# Mutating a minibinder against a tail assembly chaperone

The binder covers a patch of a tail assembly chaperone made of strands and flanking loops, where exposed backbone lies among charged and hydrophobic side chains. The binder has 94 residues and meets this surface with a loop and its second and fourth helices.

Target sequence: MANVNFDFNKVKRSFMTVTLKDNRRIVVKMPMKKTFEKLTALQEIDTESMTAEDAMDTMGGLCAEILSNNMTRERVTVQEITENYDIEEMEALIDAYMEFAGGVKNDPN

Starting binder: DEELFSFLDVSNYEGLTGEGFAKTAAADFYEMIAEGGMPGYYTRETFEELEDEIRERFIEAMRELYGDELSEEEQEELFELYKEIALDIIDNFQ

This is the structural model for those sequences.
């Protein structure tokens, strides 16, 4: 008896909220394909074989890309990340984001 | 959770620029919706019905945070920024 209507403009979105050290809060979107590919590729790389500078640049760039994909019109630069966050903090954000992106599949209740 | 607005406790926004406040208050608005407030209440229609009150409280918060540092025009521009972000969030969260 019922019509089923699907509207891509009404799809419920999932977001991740991040609090930065300067007290800004950013509502981050799910990764786009390009970012998702970078995240998965990173998990296959032996980062311990990289110089500290290369690791900082790689991780900082990814963090800035993640944070700049947001609903709150924030722009986060690589420099801002590398100047204010260490590698452990960058890894923590990336790990949390991967869990967010991979965990969108619902627990069946 | 009886509070309608994410930004009534201005101490949560110390150190931010006015633009930072507007954006962060909008992020906190999302958190209110997402954490299971009254989802049916936080709609575009409800925001628009209460817009004048939201604006007045938003401007009051900016005066408490920044005193005379922001002109009335700047305060209105920042409220419009907050509103645009908040409505975008509402439209995508539904």

All structures and outcomes here are model predictions, not experimental results. Each mutant is built from and compared with the working design, the best one up to that point.

## L16H

Calculations indicate that L16H disfavors complex formation. The binder's loop residue Leu16 rests against target Asn23 and Arg24, whereas histidine reaches only Asn23. Binder Asn12 and Thr24 also lose hydrogen bonds, suggesting that leucine helps seat this region along the target strand.

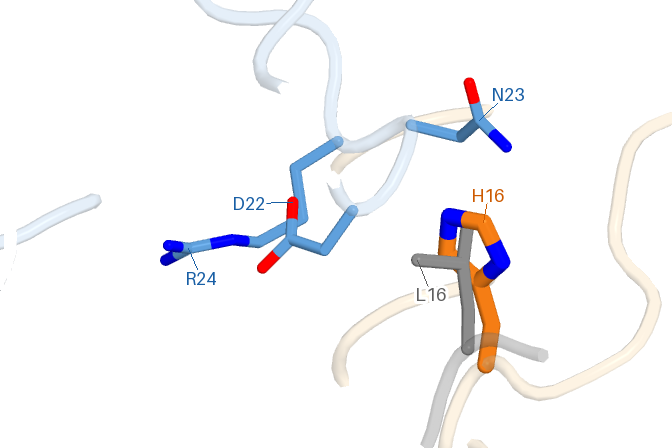
L16H beside target Asp22, Asn23 and Arg24, with the old side chain gray, the new one orange and target residues blue. Throughout, dashed lines are the polar contacts of just the one model drawn; only those that persist from model to model count as bonds in the text.

## I85G

The I85G mutant is predicted to bind far less strongly. Ile85, in binder helix 4, lies against target Thr72 and Arg73, while glycine only grazes Thr72. Removing the side chain probably leaves a gap and may loosen the helix.

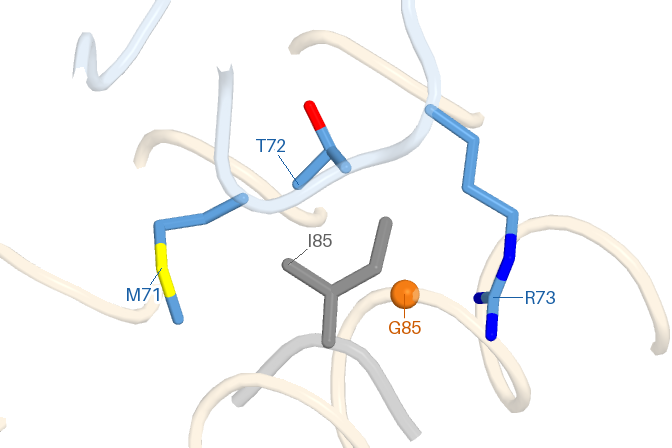
I85G with target Met71, Thr72 and Arg73.

## D91N

With D91N, predicted binding stays about level. Asp91, in binder helix 4, has no lasting contact with the target. Asparagine adds a backbone-mediated hydrogen bond with target Lys12, to no evident benefit, and the mutation is not kept.

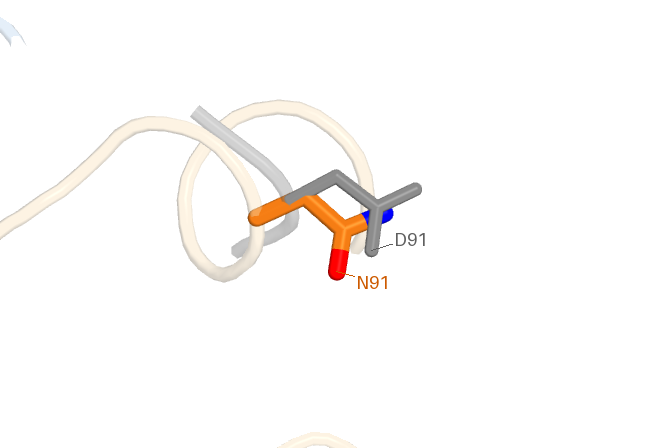
D91N, with no target residue close enough to be drawn.

## K23E and Y30E

After K23E and Y30E, the modelled interface is much less stable. In binder helix 2, Lys23 touches target Arg73 and Glu74 and hydrogen-bonds to the Arg73 backbone, while Tyr30 covers target Phe15 and Val27. The mutant cannot be placed reliably. Negative charge near Glu74 and loss of the aromatic ring are both possible causes.

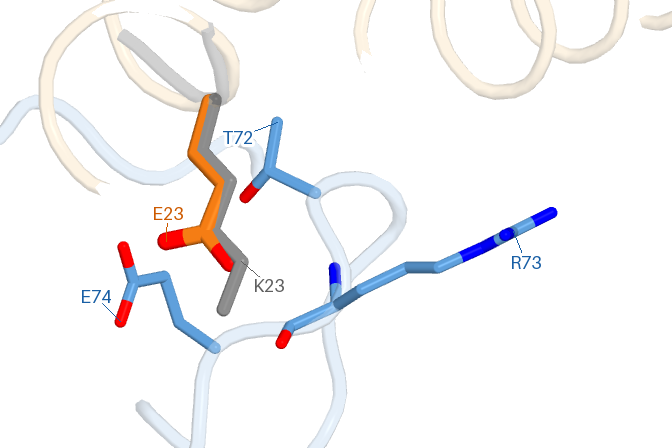
K23E overlaid on the earlier design's pose, with target Thr72, Arg73 and Glu74.

## A27P

Calculations indicate that A27P strongly disfavors the complex. Ala27, in binder helix 2, sits against target Arg25, and the mutant has no dependable binding arrangement. Proline lacks the backbone NH that a helix needs and probably distorts this one.

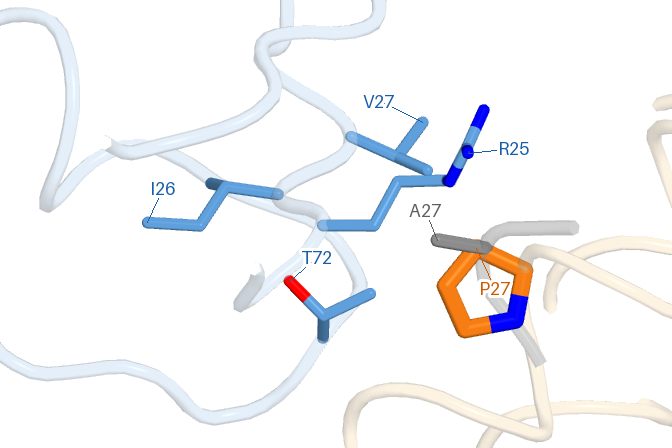
A27P with target Arg25, Ile26, Val27 and Thr72.

## D91T

The D91T mutant is expected to bind about as strongly as the working design. Neither aspartate nor threonine holds a contact with the target, so binder position 91 appears peripheral. Asp91 stays.

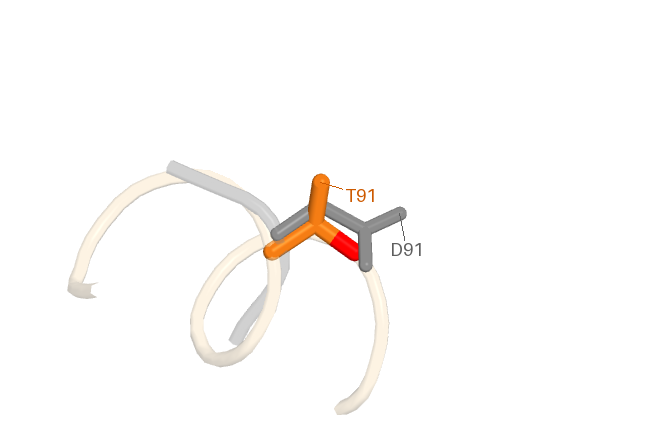
D91T, with no target residue near enough to appear.

## L16I

With L16I, predicted binding goes down. Like histidine, isoleucine keeps the contact with target Asn23 but loses Arg24, and binder Asn12 again gives up its hydrogen bonds. Since isoleucine is just as hydrophobic, leucine's shape seems to matter.

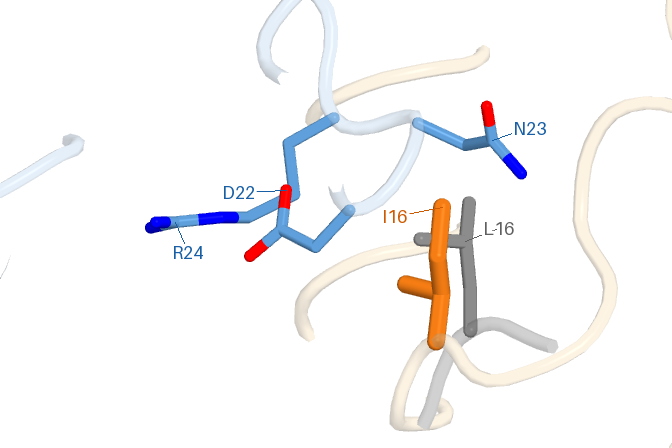
L16I with target Asp22, Asn23 and Arg24.

## D28N

After D28N, the modelled interface is more stable. Asp28, in binder helix 2, forms a salt bridge with target Arg25. Asparagine offers a neutral hydrogen bond instead, and binder Glu31 takes over the salt bridge, while Asn12 and Tyr30 each lose a hydrogen bond.

Arg25 may be adequately served by one nearby acid, but the contacts do not fully explain the gain: the same Glu31 bridge appears with L16H and L16I. D28N enters the working design.

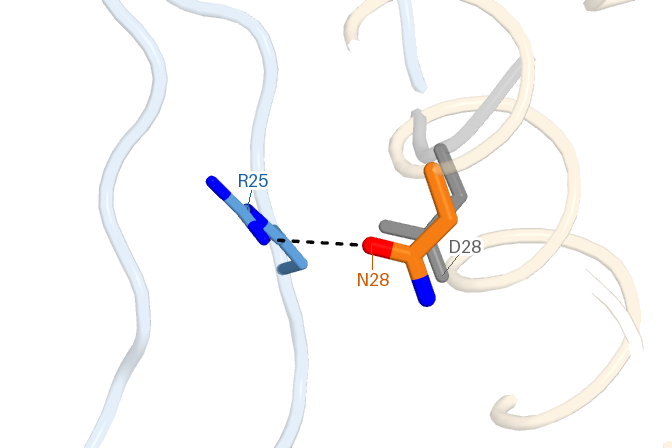
D28N with target Arg25.

## A27Y

Calculations indicate that A27Y greatly disfavors complex formation. With tyrosine replacing the binder's alanine against target Arg25, no trustworthy docking emerges. Tyrosine is compatible with a helix, so the likely problem here is too little room for a ring.

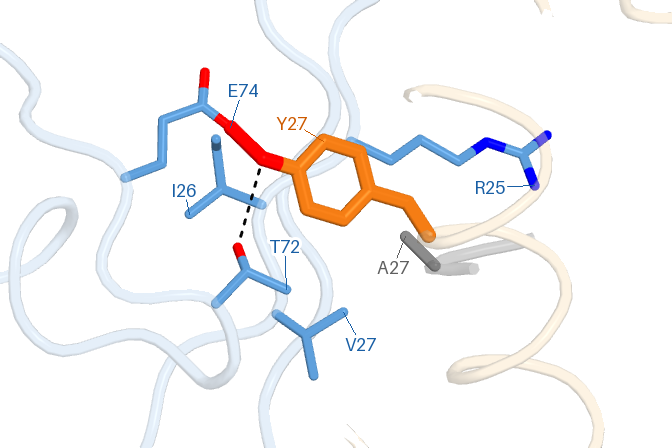
A27Y with target Arg25, Ile26, Val27, Thr72 and Glu74.

## L16Y and T24N

The mutant carrying L16Y and T24N is predicted to bind far less strongly. Binder Tyr16 hydrogen-bonds to the backbone of target Asn23 but loses leucine's contact with Arg24. In helix 2, Asn24 keeps threonine's bond to the target Arg25 backbone without its close packing. Binder Glu14 also loses its bond to Asn23. Polar contacts seem a poor substitute for fit, though either mutation could be responsible.

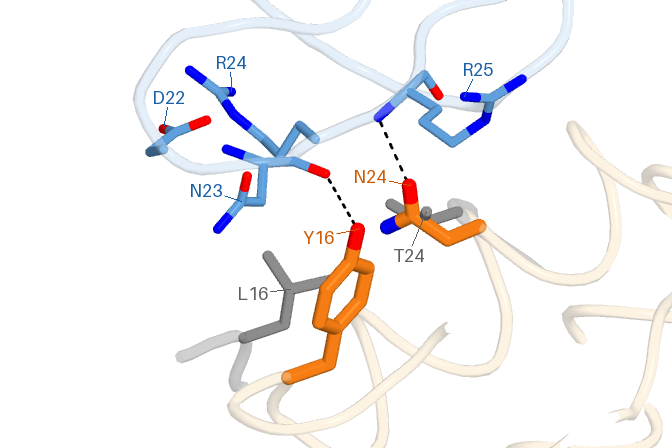
T24N and L16Y with target Asp22, Asn23, Arg24 and Arg25.

## T24Q

With T24Q, predicted binding drops sharply. Glutamine preserves the bond to the target Arg25 backbone and adds contact with Arg24, but binder Glu14 and Leu16 lose their hold on the strand. The longer side chain probably displaces the loop that compact threonine accommodates.

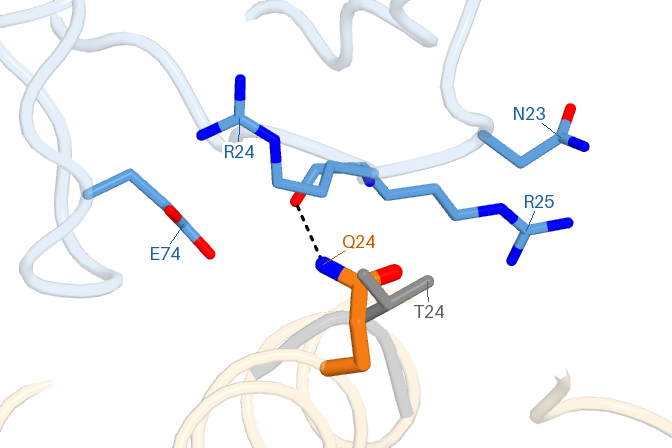
T24Q with target Asn23, Arg24, Arg25 and Glu74.

## E14N and K23S

After E14N and K23S, the modelled interface is less stable. In the binder loop, Asn14 only brushes target Asn23, where Glu14 makes a backbone hydrogen bond. Binder Ser23 touches target Thr72 and bonds to Glu74 but gives up lysine's contacts with Arg73. Either loss could account for the decline.

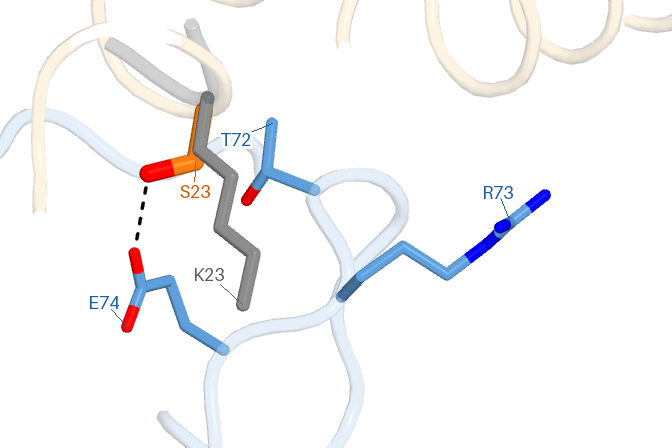
K23S with target Thr72, Arg73 and Glu74.

## K23Y and L81S

Calculations indicate that K23Y with L81S strongly disfavors the complex. The binder loses Lys23, which contacts target Arg73 and Glu74, and Leu81 of helix 4, which only skims Arg73. No reliable placement results. Tyrosine may crowd the target loop, or serine may weaken the binder's own packing.

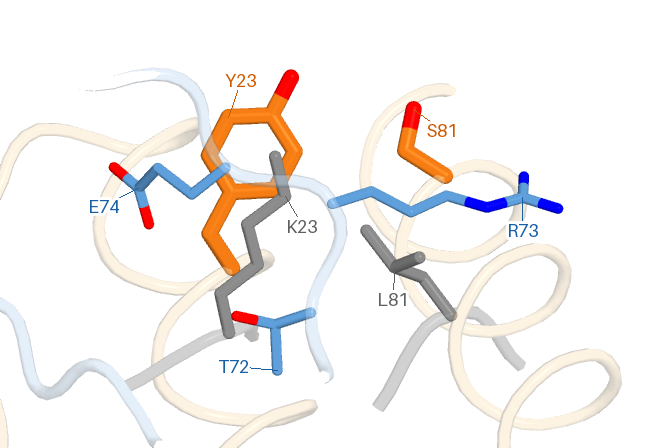
K23Y and L81S with target Thr72, Arg73 and Glu74.

## E31L and F93M

The mutant carrying E31L and F93M is predicted to bind more strongly. In binder helix 2, Leu31 packs against target Arg25 in place of glutamate's salt bridge. In helix 4, Met93 exchanges phenylalanine's contact with target Phe15 for glancing contacts with Lys12, Arg13 and Phe15.

Arginine has a hydrocarbon stem that leucine could cover while binder Asn28 supplies a hydrogen bond. Neither mutation is tested alone, so the credit is shared, and both join the working design.

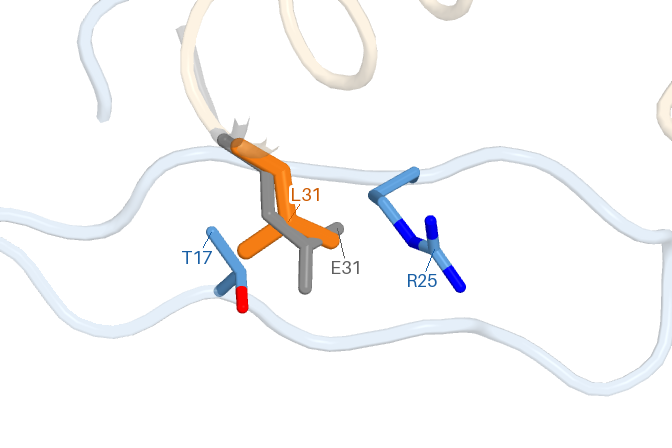
E31L with target Thr17 and Arg25.

## K23H and I85D

With K23H and I85D, predicted binding falls steeply. Binder His23 bonds to the backbone of target Thr72 instead of Arg73. Binder Asp85 replaces isoleucine's packing on Arg73 with a salt bridge, and Asp88 leaves target Met71 to bridge Arg73 too. The added charge pairs apparently fail to make up for what the two mutations remove.

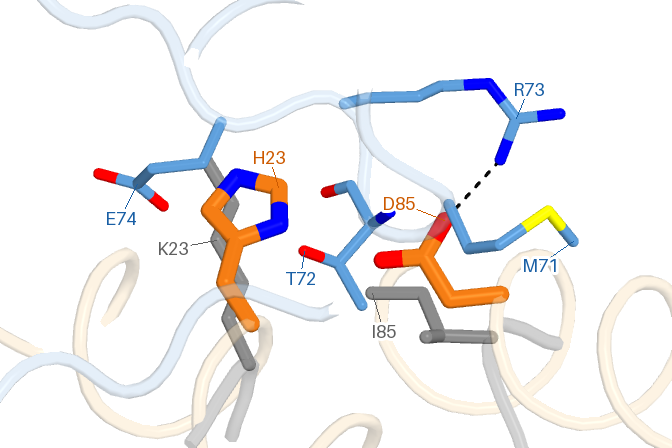
K23H and I85D with target Met71, Thr72, Arg73 and Glu74.

## Y30E and E84D

After Y30E and E84D, the modelled interface is less stable. Binder Tyr30 now spans target Phe15, Thr17 and Val27, whereas glutamate touches Phe15 and bonds to Thr17 but misses Val27. In helix 4, the shorter Asp84 loses Glu84's salt bridge with target Arg73. Both losses may contribute.

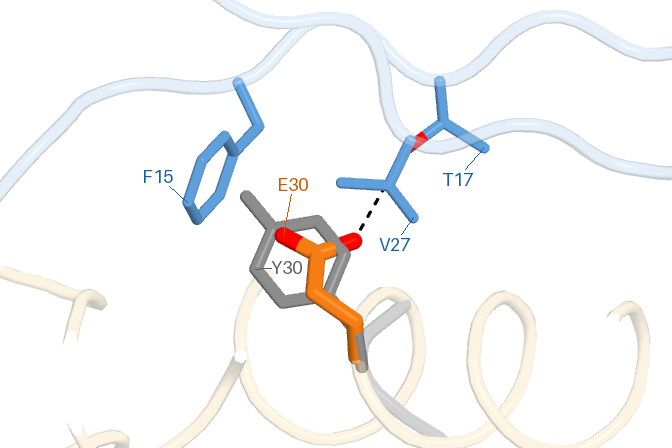
Y30E with target Phe15, Thr17 and Val27.

## E14Q and Y30R

Calculations indicate that E14Q with Y30R greatly disfavors complex formation. Binder Gln14 retains the backbone hydrogen bond with target Asn23. Binder Arg30, like glutamate, touches target Phe15 and bonds to Thr17 while leaving Val27. The missing ring is the likelier cause, although the pairing leaves this unproven.

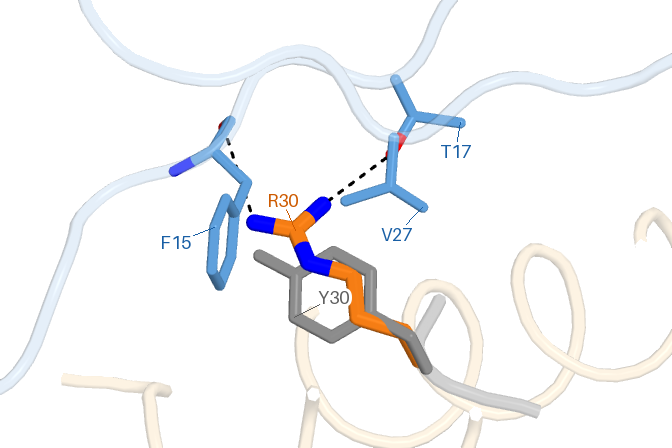
Y30R with target Phe15, Thr17 and Val27.

## The resulting design

The best design overall carries D28N, E31L and F93M. It is predicted to bind far better than the starting binder, and its interface is modelled with confidence.

Final binder: DEELFSFLDVSNYEGLTGEGFAKTAAANFYLMIAEGGMPGYYTRETFEELEDEIRERFIEAMRELYGDELSEEEQEELFELYKEIALDIIDNMQ

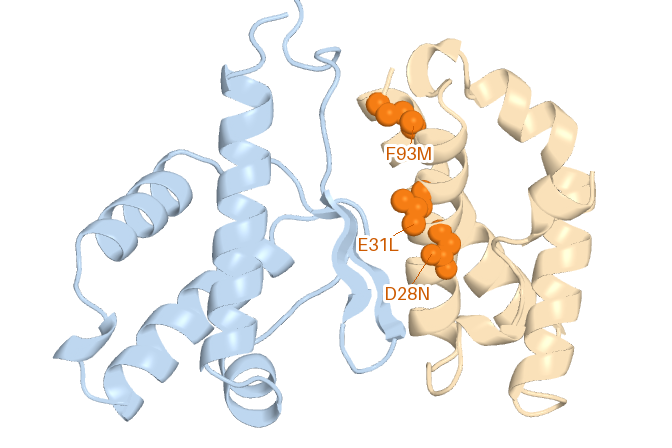
The whole final complex, with the target pale blue, the binder pale orange and side chains that differ from the start as orange spheres.

## What this target wants

The predictions favor a close fit along the target strand from Asn23 to Arg25. On the binder, that means leucine at 16, compact threonine at 24 and small alanine at 27, with Glu14 supplying a backbone hydrogen bond. Around target Arg25, they favor neutral Asn28 and, in combination with Met93, hydrophobic Leu31.

At the target loop from Met71 to Glu74, binder Ile85 provides hydrophobic packing, with Ile89 alongside. Lys23 and Glu84 appear worth keeping for their bonds to target Arg73, as does the aromatic Tyr30 over target Phe15 and Val27, though these three are only changed in double mutants. Binder Asn92 pairs with the backbone of target Arg13, while position 91 tolerates both substitutions tried.

The predictions argue against proline or bulk at 27, a longer side chain at 24, glycine at 85, and trading snug packing for charge or an extra hydrogen bond at 16, 30 or 85.